Mutating a minibinder against a DUF4258 domain-containing protein

The target was a DUF4258 domain-containing protein from the Patescibacteria group.

Target sequence: MKSFKYPKNSQDIVWTKNAKEKMRFYNLSESRLKKILFNPERKEKGIALGTIAVMQTTGSPKHPTEIWLMYQEINNKKKIIAVWRYPGKSPIPFDWGQTPETDLRKAA

Starting binder sequence: MTKEELDAYLEKNGLPPLSKVFGSDLAYRNALAIKNSYEGKEAIKELRRFYSDQKPAVKEAEENKQ

Modelled complex:
């Protein structure tokens, strides 16, 4: 009884091969990921165009992590295409790539 | 650190720039968080894992958009 329990597709959720492989790699259960899907702490545009990424913070005070899923909505189903953990201390990144063009936007 | 600086760091360490592979703001924020959470070669190892997590999913998303 040492194997990982893979999720089964349902009318509402489809689990891709990549998602299942990463669930096993990160030891993330279907139940845990469903909690994130239905009650995310953050919901953003995903890494892939046309996808949605959701997350929750997890772990212990000594080992905090974030768990992320990326999915597509297709035919009223959520197709889970990626799952990963974000390490540790998750300060909200500030706006970056916005070089302050000091007092002028571009006419300097 | 800017997105351009992060892409340069990635290229220096043998990884494709995020602008060529993903291009999304979330990819940059995740990669920056990983880079800031680890040192030296550990950061590169974790960044490589991040690419491994995302590239198959990006391919899947593109194939579904027929």
């Amino acid at each position: 009884m040492k194997s990982f329990k893979y999720p089964k597709n349902s009318q509402d959720i489809v689990w891709t091969k990549n998602a299942k492989e990463k669930m096993r790699f990160y030891n993330l259960s279907e139940s845990r990921l469903k909690k994130i899907l239905f009650n995310p702490e953050r919901k953003e545009k995903g890494i892939a165009l046309g996808t949605i990424a959701v997350m929750q913070t997890t772990g212990s005070p000594k080992h905090p992590t974030e768990i992320w899923l990326m999915y597509q909505e297709i035919n009223n189903k959520k197709k889970i295409i990626a799952v990963w953990r974000y390490p540790g201390k998750s300060p909200i990144p500030f706006d970056w790539g916005q070089t302050p063009e000091t007092d002028l936007r571009k006419a300097a | 650190m800017t997105k351009e600086e992060l892409d340069a760091y990635l290229e220096k360490n043998g990884l494709p720039p995020l602008s060529k592979v993903f291009g999304s703001d979330l990819a940059y924020r995740n990669a920056l968080a990983i880079k800031n959470s680890y040192e030296g070669k550990e950061a590169i190892k974790e960044l490589r894992r991040f690419y491994s997590d995302q590239k198959p999913a990006v391919k899947e998303a593109e194939e579904n958009k027929q």

All structures and mutation effects described here came from computational predictions, not from measurements.

Round 1 introduced N30L into helix 3 of the starting binder and was predicted to be strongly advantageous. The asparagine had hydrogen bonded to target W84, whereas the leucine lay against target Y86 and bonded to it through the backbone. Binder I34 also reached that tyrosine. A hydrophobic side chain probably suited this aromatic patch better than an amide. This design became the template, the best so far and the base for further mutations.

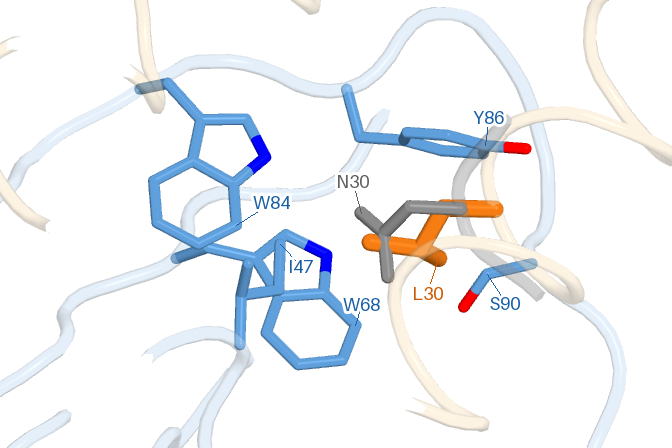
N30L near target W68, W84 and Y86, with the old side chain in gray, the new one in orange and target residues in blue. Only one of the repeated predictions is pictured each time, with dashes for its possible hydrogen bonds; the text goes by what most predictions agree on, which may be fewer bonds.

Round 2, M1S+A57H, was predicted to be severely damaging. At the binder's N-terminus, M1 had made a backbone hydrogen bond to target T99, while A57 in helix 4 had nestled against target I81 and A82. The variant could not be placed reliably on the target. Histidine may have been too bulky, but neither mutation was tested alone.

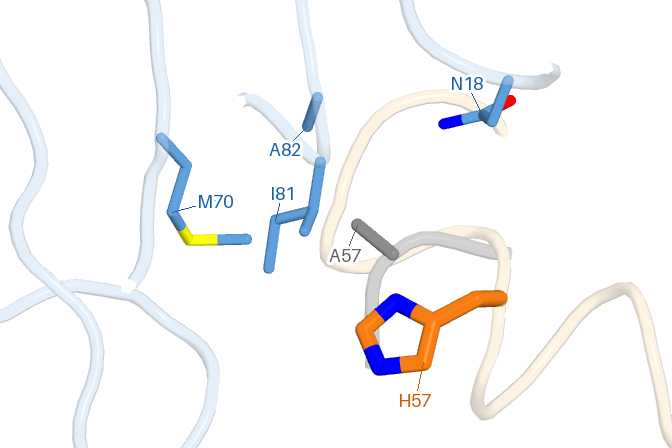
A57H laid onto the earlier design's pose, with target N18, M70, I81 and A82.

In round 3, P56A in helix 4 was predicted to be advantageous. Proline had rested on target N18, which alanine only grazed, but binder A33, S37 and R49 picked up target S90, P87 and F25, respectively. Proline lacks the backbone NH that a helix uses for hydrogen bonding, so replacing it may have let the helix settle better. P56A joined the template.

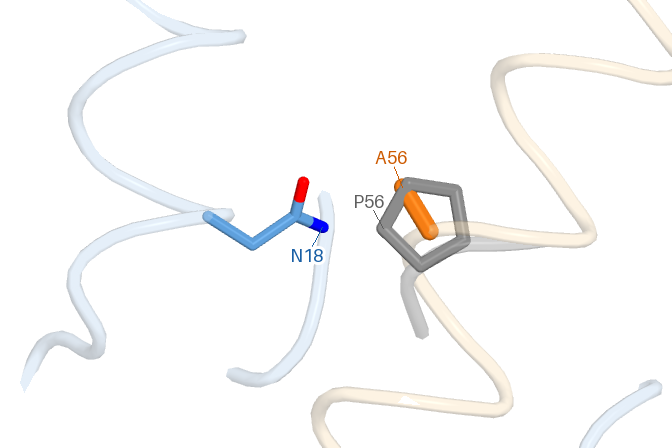
P56A beside target N18.

Round 4 tried T2S, which was predicted to be tolerated, with no real change. Both threonine and serine in this N-terminal loop merely brushed target W96, so the lost methyl group apparently had little to do. The template kept T2.

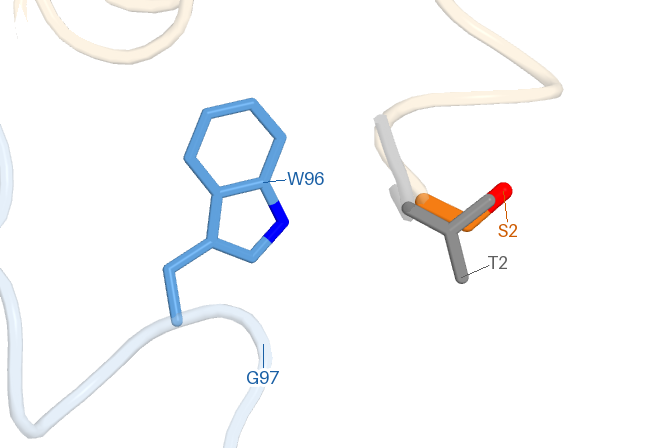
T2S with target W96 and G97.

Round 5 put R29F in helix 3, a change predicted to be highly damaging. Despite lying near the like charge of target R42, the arginine had formed a salt bridge with target E44 and a hydrogen bond to the backbone of target P91. Phenylalanine touched target P91 and F94 but could make neither polar interaction. Hydrophobic contact seemed a poor substitute here, and R29 stayed.

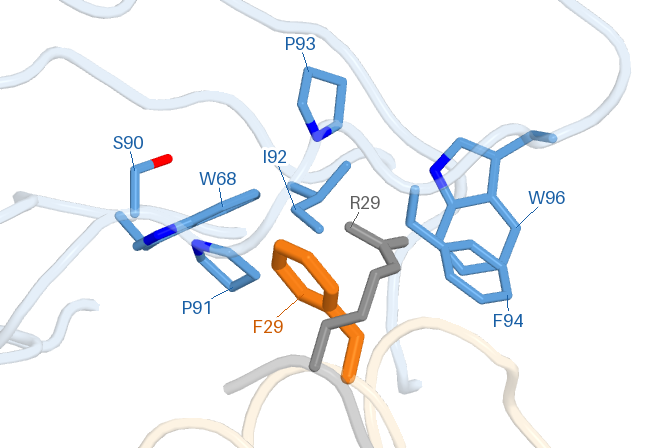
R29F among target P91, P93, F94 and W96.

For round 6, the prediction was that N64E would be tolerated, without gain. In the binder's C-terminal loop, asparagine had hydrogen bonded to target K79, while glutamate only skimmed target Q72 and K79. No salt bridge appeared despite the opposite charges, which suggested a loosely held edge of the interface. The mutation was not kept.

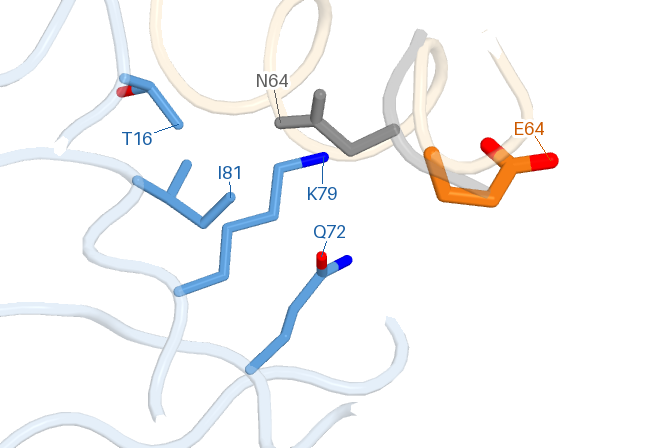
N64E near target Q72 and K79.

Y28H, in round 7, was predicted to be tolerated and essentially neutral. Either ring at this helix 3 position leaned on target W96, so histidine plausibly did the same job as tyrosine. An added contact between binder A33 and target G88 brought no evident benefit, and the template was unchanged.

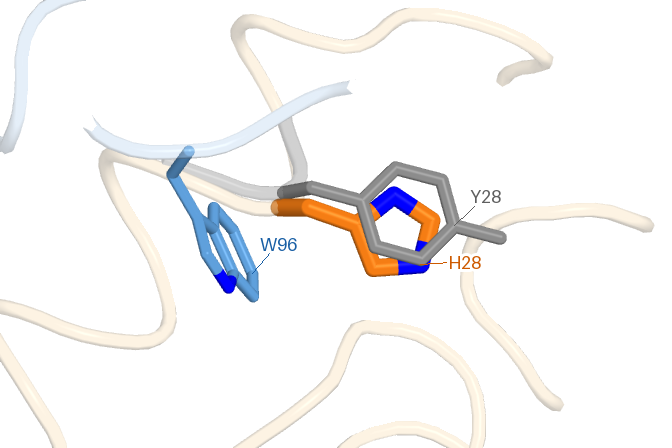
Y28H next to target W96.

Round 8 made D25E in helix 3 and was predicted to be very damaging. Aspartate had only lightly touched target P93 and W96, and glutamate held no lasting contact. Binder K3, Y28 and R29 also all lost hold of target W96. With the charge unchanged, the extra methylene may have disturbed the way the binder cradled that tryptophan. D25 was retained.

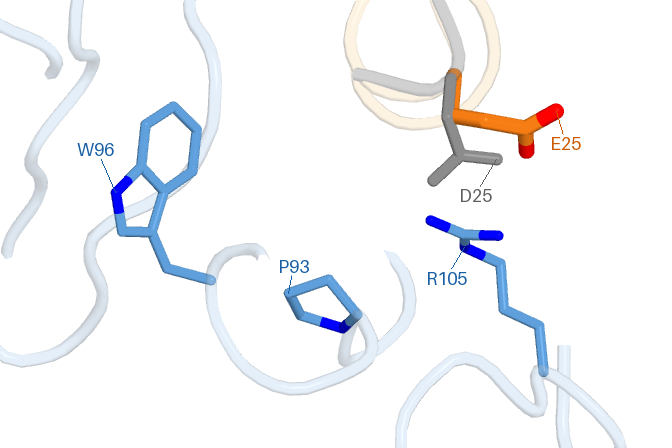
D25E with target P93, W96 and R105.

In round 9, S24F in the loop before helix 3 was predicted to be damaging. Phenylalanine kept serine's contact with target I47 and added target A48, but binder F22 and A27 both came away from that isoleucine. The large ring probably gained its contact at its neighbors' expense, and the template kept serine.

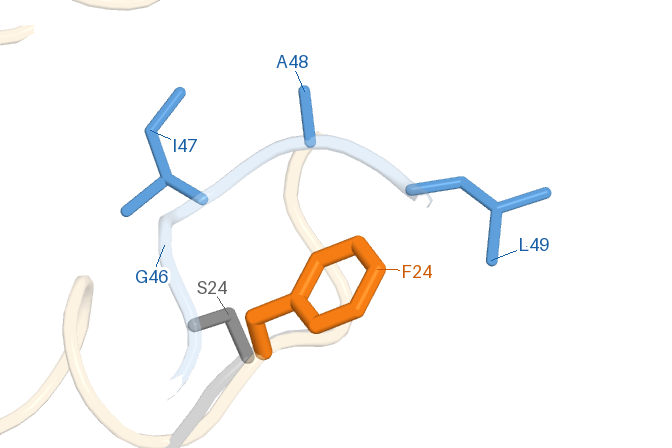
S24F beside target G46, I47, A48 and L49.

Round 10 tested F50I in helix 4, and the predicted effect was severely damaging. Phenylalanine had lain against target Y86, whereas isoleucine found no stable partner. Binder D53 and Q54 also lost their hydrogen bonds to that tyrosine. The shorter, branched side chain likely could not reach far enough to support this cluster, and it was discarded.

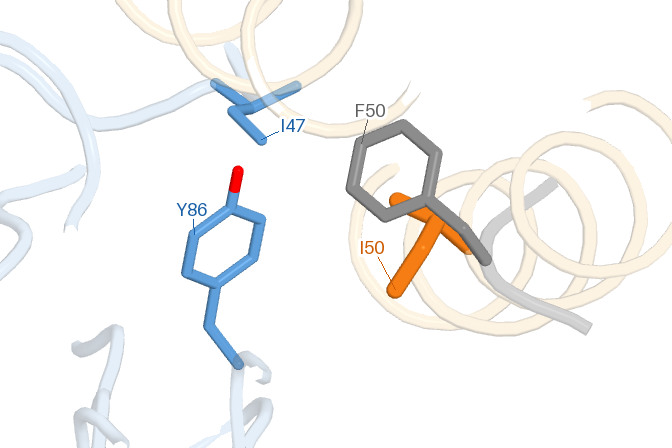
F50I with target I47 and Y86.

Round 11, N36S in helix 3, was predicted to be tolerated, making no appreciable difference. Neither side chain engaged the target consistently, which probably explained the indifference. The template stayed as it was.

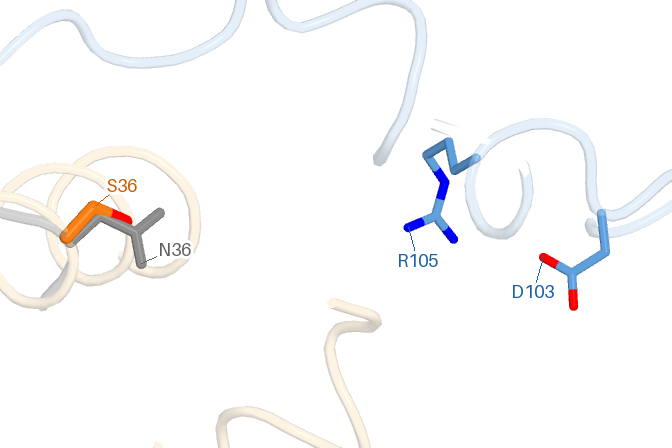
N36S with target D103 and R105.

Round 12 combined S37T+Q54M, a pair predicted to be advantageous. In helix 3, threonine stayed against target P87 but gave up serine's hydrogen bond to the backbone of target G88. In helix 4, methionine kept glutamine's contacts with target I47 and W84 while dropping its hydrogen bond to target Y86. Elsewhere, binder L6 and D25 engaged target W96, and binder R29 reached target F94. Methionine may have better matched its nonpolar neighbors, though the benefit could not be assigned to either mutation. Both entered the template.

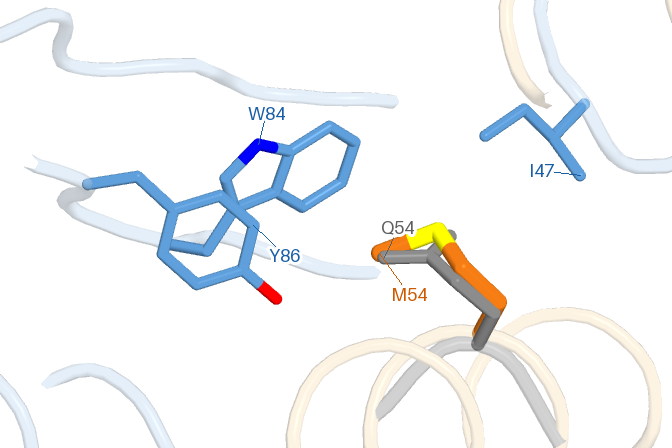
Q54M among target I47, W84 and Y86.

Round 13 paired L26F+F50T and was predicted to be strongly damaging. In helix 3, the new phenylalanine kept leucine's contacts with target I47 and W68 and added target A53 and W84. Threonine at binder position 50, however, lost target Y86. That echoed round 10 and made the missing ring a plausible cause, although crowding by binder F26 could not be excluded. Neither mutation was carried forward.

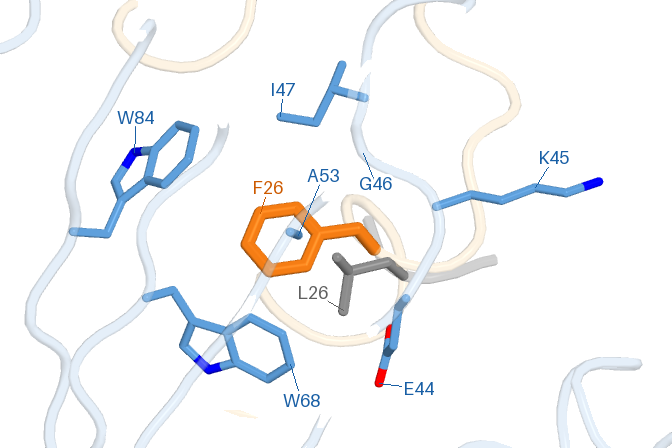
L26F among target I47, A53, W68 and W84.

R29K, in round 14, was predicted to be damaging. Lysine preserved the salt bridge to target E44 but lost the hydrogen bond to the backbone of target P91, along with contacts to target I92, P93 and F94. Together with round 5, this suggested that charge did only part of the work, and that arginine's broad guanidinium group also helped hold the target loop. Arginine remained.

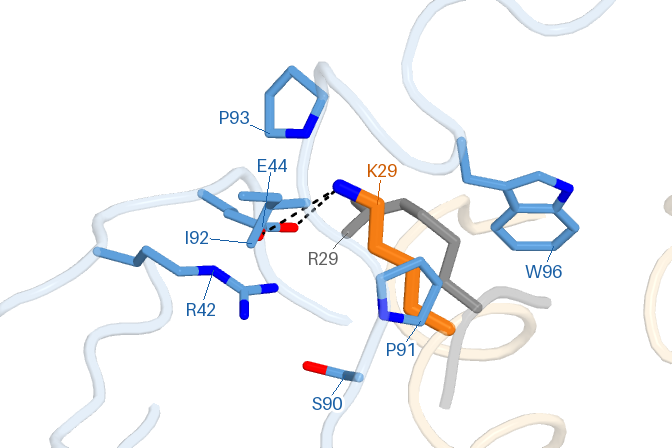
R29K near target R42, E44, P91 and W96.

Round 15 brought A57H+A61K into helix 4, with a highly damaging predicted effect. Binder A57 had been in light contact with target N18, A48, M70, I81 and A82, and binder A61 had made a backbone hydrogen bond to target Q72. Neither replacement maintained any contact. Larger side chains may have pushed this end of the helix away. That would fit round 2, but A57H was again not isolated. Both alanines stayed.

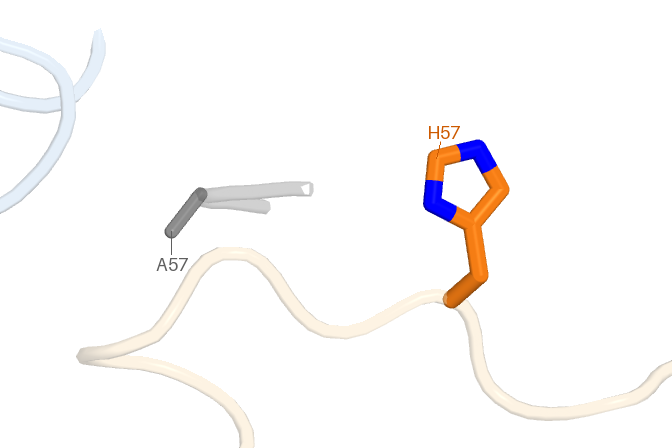
A57H with the old binder laid onto the new pose, where no target residue was close enough to draw.

In round 16, V58L in helix 4 was predicted to be very damaging. Both valine and leucine touched target A48, so the contacts did not explain the result. The template kept valine.

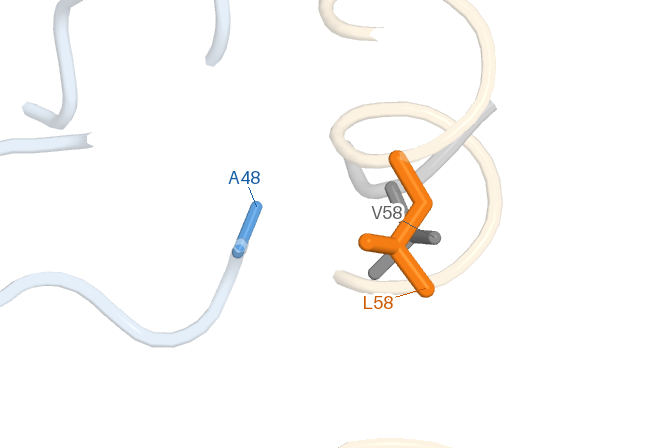
V58L beside target A48.

The best design overall was the round 12 template, carrying N30L+S37T+Q54M+P56A. Together these mutations were predicted to be strongly advantageous over the start, and the interface was modelled with confidence.

Final binder sequence: MTKEELDAYLEKNGLPPLSKVFGSDLAYRLALAIKNTYEGKEAIKELRRFYSDMKAAVKEAEENKQ

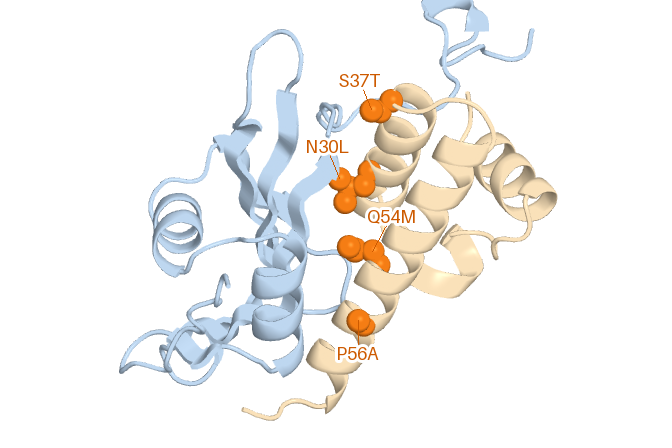
The whole final complex, with the target in pale blue, the binder in pale orange and side chains that differ from the start as orange spheres.

For this target, the predictions favored a binder whose helices 3 and 4 covered target I47, W68, W84 and Y86 with hydrophobic side chains: leucine at binder position 30, phenylalanine at 50, and methionine at 54, the last tested only alongside threonine at 37. They also favored arginine at binder position 29, linking target E44 to the loop around target P91, the short aspartate at 25 beside target W96, and alanine over proline at 56. Binder positions 2, 28, 36 and 64 accepted the modest swaps tried. The changes to avoid, by these predictions, were replacing binder R29 or F50, lengthening binder D25, and adding bulk at binder positions 24, 58 and probably 57.